Interviewer: The target is 7,8-dihydroneopterin aldolase from a Vulcanimicrobiota bacterium: MDRITLRGVRAYGRHGYAAAERERRQVFAIDLSAEIDLRGAASSDDLSQTMDYASLHARLVHVVASTSYALLERLAADLLDAVFDDRRVVSAELTLSKPGILDGATPSVTLERFNPRYEAP

The starting nanobody, numbered sequentially along its chain, is: QVQLQESGGGLVQTGGSLRLSCKASGRDLSVRISAWSRQAPGKQREFVASITADRGITYYSGSVKGRFTVSRDNAKETVYLQMNDLKPEDSAVYYCAARVSQTTGGLIIKRSYWGRGTQVTVSS

A model of the two together, with the target as the first chain:
């Protein structure tokens, strides 16, 4: 069972239940683990046979920057949807956090899903 | 060791119904997500449906939405796929998958498991 992991992604966006929260950019942290068959990439050294993690990072940052939601769960669902645009991804687990925002405590949500667009290569 | 056992496959006429079951068994397991995939001869394995254990949130592929229903019995660690209005293009081997948490030596370990599959054949 092969996986690709991105940890500690920092992204800036305007999200929160209070309207004032959505008027200011805030930092969010993203951790992602995605199950994907890497045997082709491992044998061929061909980027097209794996997730390009630089491109994935850019897509996650873009989702946070280009949307505005009240709930962390809603934003996390959009982040997972972006991961699932790659039909080779079998499943993923994503944690979205607002670092230190509760007097030093960090609220977070973790979503774990099988990819509804999964197609084996 | 976790095992997934599919059952309920068989031969059915176009327009008919079948109900598939998948039971997860193993020591100190908790199924977090269950899913169904299928593979027809000469085609890629494709997603069919999934359901979360904690809130029963369901997802469906476009080709089955409205005809298939996934459900779960948490007490039995069993997931079901009700397949109605079956079409010849639904003929495939149906695979159960699960993301499972287990406690081992005080640690929680998460892994994905796949069943061996059950054949569904829809005749014209």
């Amino acid at each position: 069972m092969d996986r690709i992991t991105l940890r500690g992604v920092r992204a800036y966006g305007r999200h929160g239940y209070a309207a004032a929260e959505r008027e200011r950019r805030q930092v969010f942290a993203i951790d992602l683990s995605a199950e994907i068959d890497l045997r082709g990439a491992a044998s061929s050294d061909d980027l097209s046979q794996t997730m390009d993690y630089a491109s994935l990072h850019a897509r996650l940052v873009h989702v946070v920057a280009s949307t505005s939601y009240a709930l962390l769960e809603r934003l996390a669902a959009d982040l997972l949807d972006a991961v699932f645009d790659d039909r080779r991804v079998v499943s993923a687990e994503l944690t979205l956090s607002k670092p230190g925002i509760l007097d030093g405590a960090t609220p977070s949500v973790t979503l774990e899903r099988f990819n509804p667009r999964y197609e084996a290569p | 060791q976790v095992q997934l056992q599919e059952s309920g496959g068989g031969l059915v006429q176009t327009g008919g119904s079948l109900r598939l079951s998948c039971k997860a068994s193993g020591r100190d397991l908790s199924v977090r997500i269950s899913a169904w995939s299928r593979q027809a001869p000469g085609k890629q394995r494709e997603f069919v449906a999934s359901i979360t254990a904690d809130r029963g949130i369901t997802y469906y592929s476009g080709s089955v939405k409205g005809r298939f229903t996934v459900s779960r019995d948490n007490a039995k660690e069993t997931v079901y796929l009700q397949m109605n209005d079956l079409k010849p293009e639904d003929s495939a081997v149906y695979y159960c998958a699960a993301r499972v948490s287990q406690t081992t030596g005080g640690l929680i370990i998460k892994r994905s498991y796949w069943g061996r599959g059950t054949q569904v054949t829809v005749s014209s």

Designer: Every structure and binding outcome here is predicted rather than measured.

Interviewer: What does Lys110→Tyr do in the binder's CDR3?

Designer: Lys110 forms a salt bridge with the target's Glu93. The variant ranks worse and has no reliable pose, so the starting design stays. Losing that charge pair is a plausible cause.

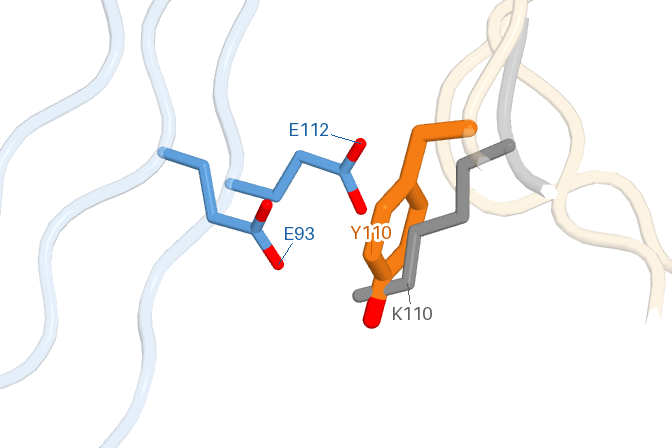
Lys110→Tyr on the earlier pose near target Glu93 and Glu112, with the old side chain gray, the new orange and target residues blue. Throughout, dashed lines are the polar contacts of just the one model drawn; only those that persist from model to model count as bonds in the text.

Interviewer: And Arg99→Lys, in the same loop?

Designer: Arg99 pairs with the target's Glu112 but lies near its positive Arg3. Computed binding goes up, making this the running best. Lysine keeps both neighbors and adds a salt bridge to target Glu35, a hydrogen bond to Ser91 and packing against Phe114, though binder Ile33 loses touch with target Arg113. The smaller charged tip may fit better between the glutamates.

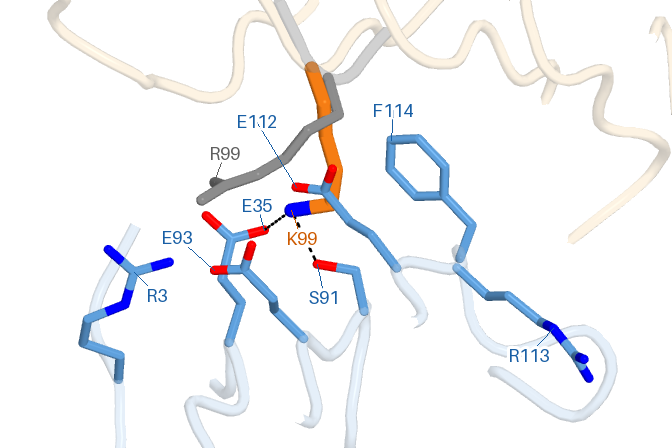
Arg99→Lys with target Arg3, Glu35, Ser91, Glu112 and Phe114.

Interviewer: What about Ile33→Arg in CDR1?

Designer: Ile33 rests against the target's Glu112 and Phe114. The change is predicted to impair binding severely and is dropped. No dependable pose emerges, but a buried charge beside target Phe114 and Arg113 would probably be costly.

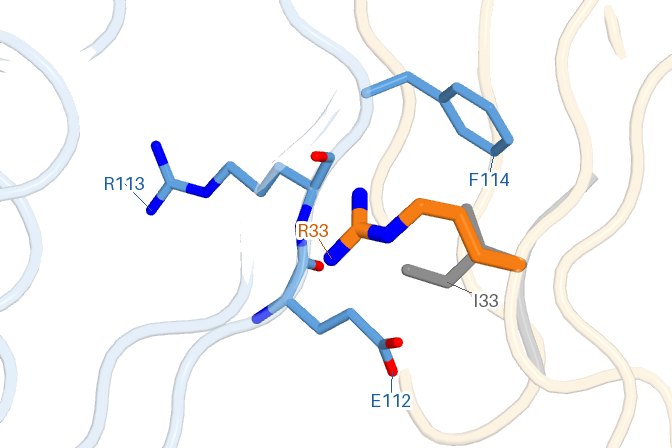
Ile33→Arg on the earlier pose, with target Glu112, Arg113 and Phe114.

Interviewer: How does Ser112→Glu in CDR3 fare?

Designer: The binder's Ser112 hydrogen-bonds to the target's Glu35. This variant ranks far worse and is discarded. Its placement is uncertain, though swapping a hydroxyl for a negative charge facing Glu35 likely causes repulsion.

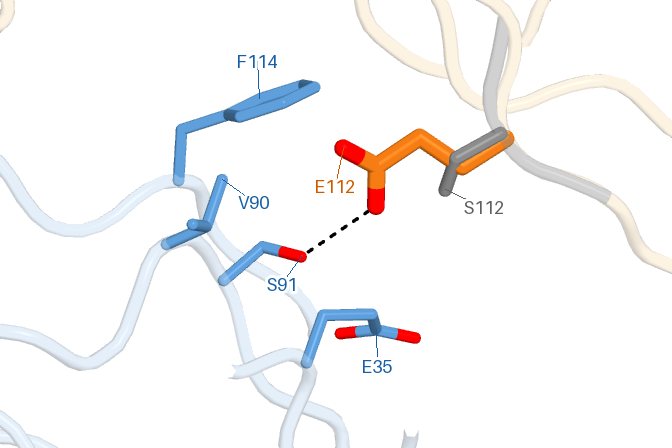
Ser112→Glu with target Glu35, Val90, Ser91 and Phe114.

Interviewer: And Arg55→Gly in CDR2?

Designer: Arg55 has no consistent target contact in the running best. The predicted effect is neutral, so arginine stays. Glycine makes no lasting contact either, suggesting this side chain contributes little.

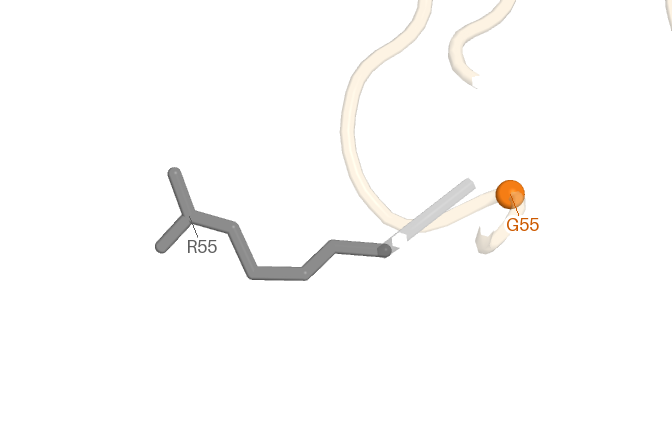
Arg55→Gly, with the old binder overlaid on the new pose.

Interviewer: What happens with Ile33→Thr?

Designer: This again replaces the isoleucine touching target Glu112 and Phe114. It ranks about the same and isn't kept. Threonine touches only Phe114, and binder Lys99 loses its bridge to target Glu112, while binder Trp114 picks up target Met1. A small, uncharged side chain seems tolerable here.

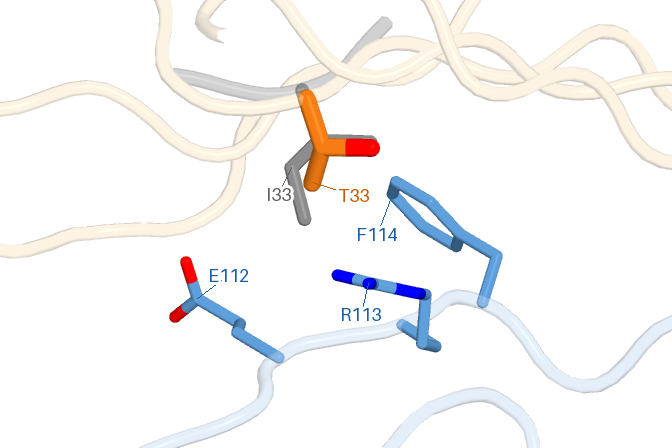
Ile33→Thr with target Glu112, Arg113 and Phe114.

Interviewer: What about Ser101→Ala in CDR3?

Designer: Ser101 makes no regular contact with the target. The change is expected to reduce affinity sharply, so serine remains. The variant has no trustworthy pose, and the contacts don't explain why. The hydroxyl might support the loop's shape.

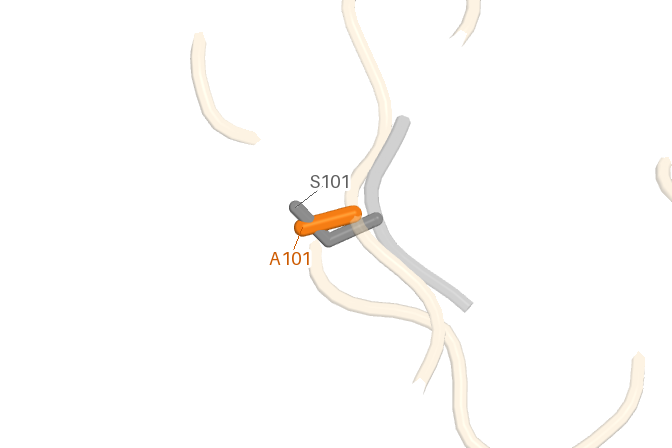
Ser101→Ala, with no target residue close enough to draw.

Interviewer: And Ser112→Thr?

Designer: That is the serine bonded to target Glu35. The predicted effect is positive, and this becomes the running best. Threonine preserves the hydrogen bond and also packs against target Phe114, although binder Lys99 loses its salt bridge to target Glu112. The extra methyl probably adds nonpolar contact while the hydroxyl still suits the acid.

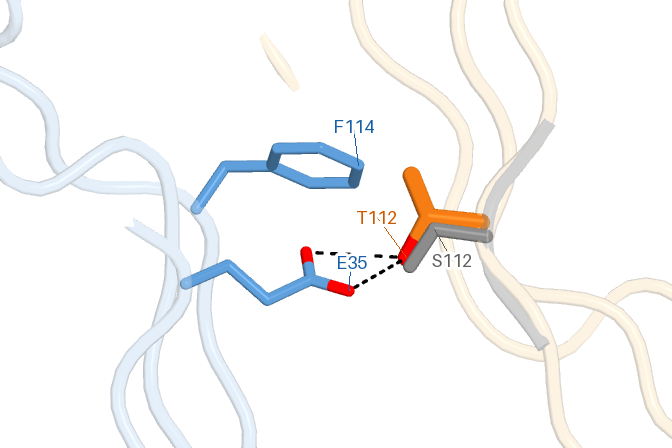
Ser112→Thr with target Glu35 and Phe114.

Interviewer: What does Ala35→Met do in CDR1?

Designer: Ala35 touches the target's Phe114. The variant ranks better and is carried forward. Methionine still meets that ring, while binder Phe47 trades it for target Tyr118 and binder Trp114 gains contact with target Val90. The longer side chain may fill space that alanine leaves empty.

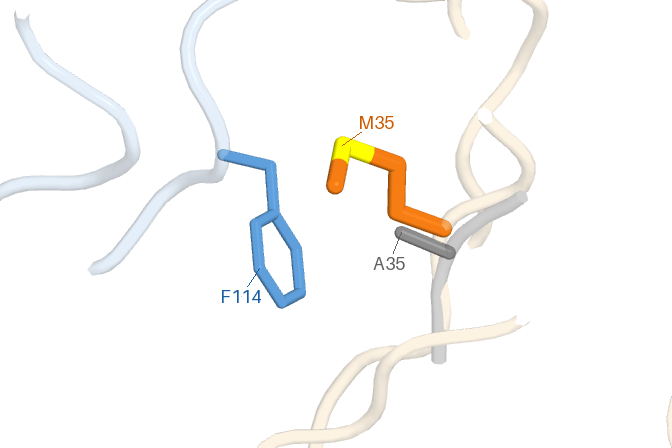
Ala35→Met with target Phe114.

Interviewer: How about Tyr59→Met in CDR2?

Designer: Tyr59 hydrogen-bonds to the target's Arg113 and lies against both it and Pro116. Computed binding holds level, and tyrosine stays. Methionine keeps the packing without the hydrogen bond, so that bond seems dispensable. Binder Gln44 also loses contact with target Glu119.

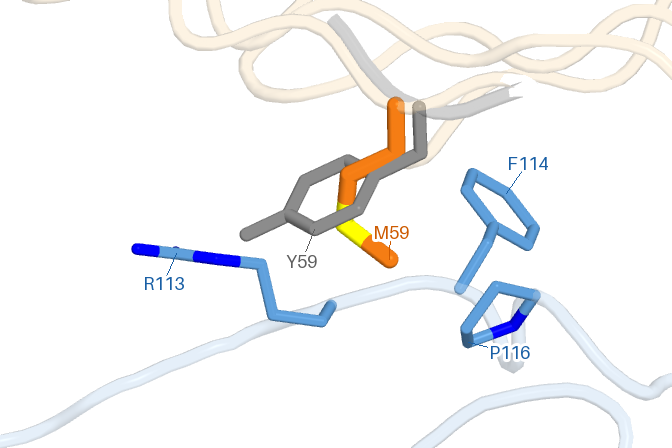
Tyr59→Met with target Arg113, Phe114 and Pro116.

Interviewer: And Ile33→Met?

Designer: The isoleucine still sits against target Glu112 and Phe114. This change is expected to enhance affinity and joins the running best. Methionine keeps both contacts and reaches target Arg113, as does binder Thr52. The binder's Met35 and Trp114 gain target Tyr118, while its Lys99 lets go of target Ser91 and Phe114. A flexible, uncharged chain plausibly follows this surface better, offering reach without arginine's charge.

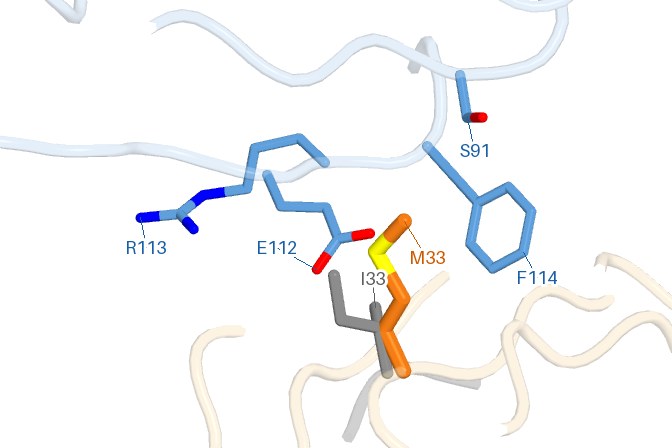
Ile33→Met with target Ser91, Glu112, Arg113 and Phe114.

Interviewer: What comes of Tyr59→Glu?

Designer: Tyr59 still has its hydrogen bond to target Arg113 and its packing there and on Pro116. The ranking hardly moves, so the change isn't adopted. Glutamate touches only Pro116 and forms no salt bridge with Arg113. As with methionine, the position appears forgiving.

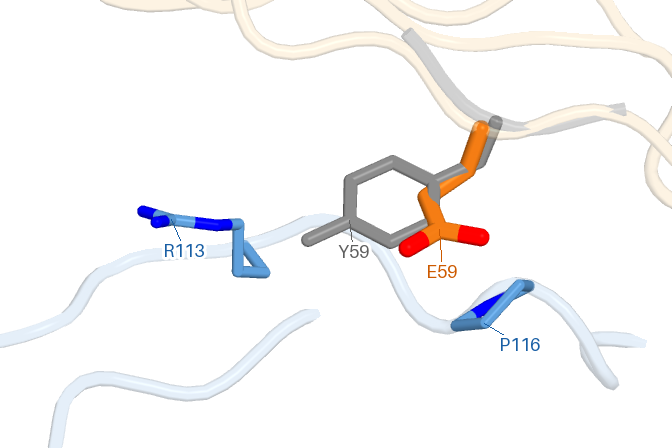
Tyr59→Glu with target Arg113 and Pro116.

Interviewer: And Thr104→Ile in CDR3?

Designer: Thr104 has no stable contact with the target. Predicted binding is essentially unchanged, and threonine stays. Isoleucine finds no partner either, so its nonpolar bulk apparently goes unused.

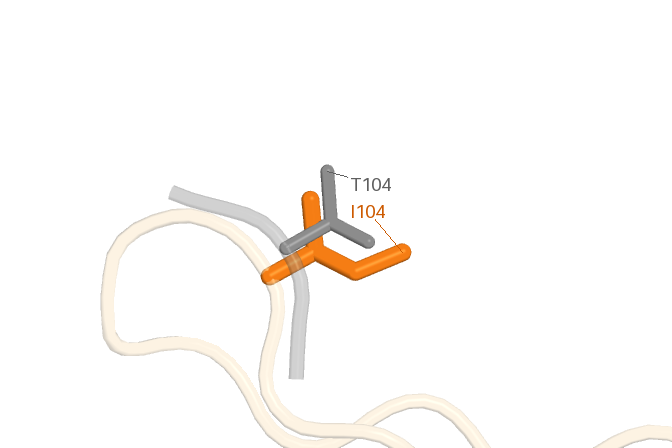
Thr104→Ile, with no target residue near enough to show.

Interviewer: What about its neighbor, Thr103→Arg?

Designer: Thr103 also makes no persistent target contact. This variant ranks level with the running best and is set aside. Arginine forms no lasting charge pair, probably because no target acid is within reach.

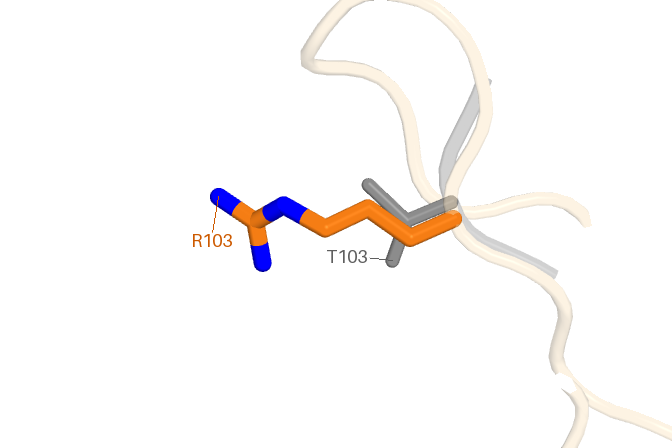
Thr103→Arg, with no target residue in drawing range.

Interviewer: And Leu107→Gly, further along CDR3?

Designer: Leu107 doesn't consistently touch the target. The predicted effect is negligible, so leucine stays. Glycine gains no contact, and the side chain seems unimportant to the interface.

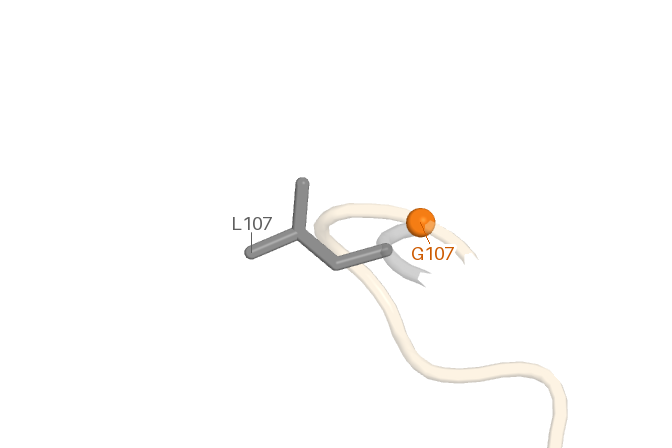
Leu107→Gly, with no target residue close enough to appear.

Interviewer: Which design is best overall?

Designer: The one carrying Ile33→Met/Ala35→Met/Arg99→Lys/Ser112→Thr. It ranks far better than the start, with a confidently predicted interface: QVQLQESGGGLVQTGGSLRLSCKASGRDLSVRMSMWSRQAPGKQREFVASITADRGITYYSGSVKGRFTVSRDNAKETVYLQMNDLKPEDSAVYYCAAKVSQTTGGLIIKRTYWGRGTQVTVSS

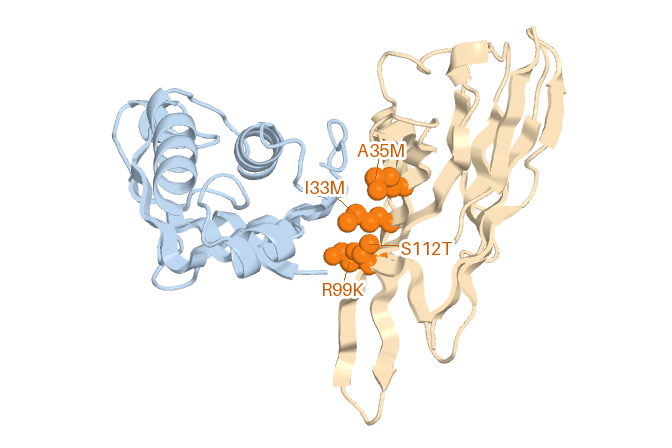
The final complex, with the target pale blue, the binder pale orange and the changed side chains as orange spheres.

Interviewer: What does this target want from a binder?

Designer: The predictions favor uncharged packing around the target's Phe114, from methionines at binder positions 33 and 35 and threonine at 112, whose hydroxyl also bonds to target Glu35. They favor positive partners for the target's acids: Lys99 for Glu35, Lys110 for Glu93 and Arg32 for Glu112, though Arg32 is never varied.

Also unvaried are the binder's framework contacts, where Gln44, Arg45 and Phe47 hydrogen-bond to the backbone of target Ala120 and Tyr118, and Trp114 rests on target Val90 and Tyr118.

Binder positions 55, 59, 103, 104 and 107 tolerate the changes tried, without predicted gain. The predictions argue against arginine at 33, glutamate at 112, tyrosine at 110 and alanine at 101, even though Ser101 has no steady hold on the target.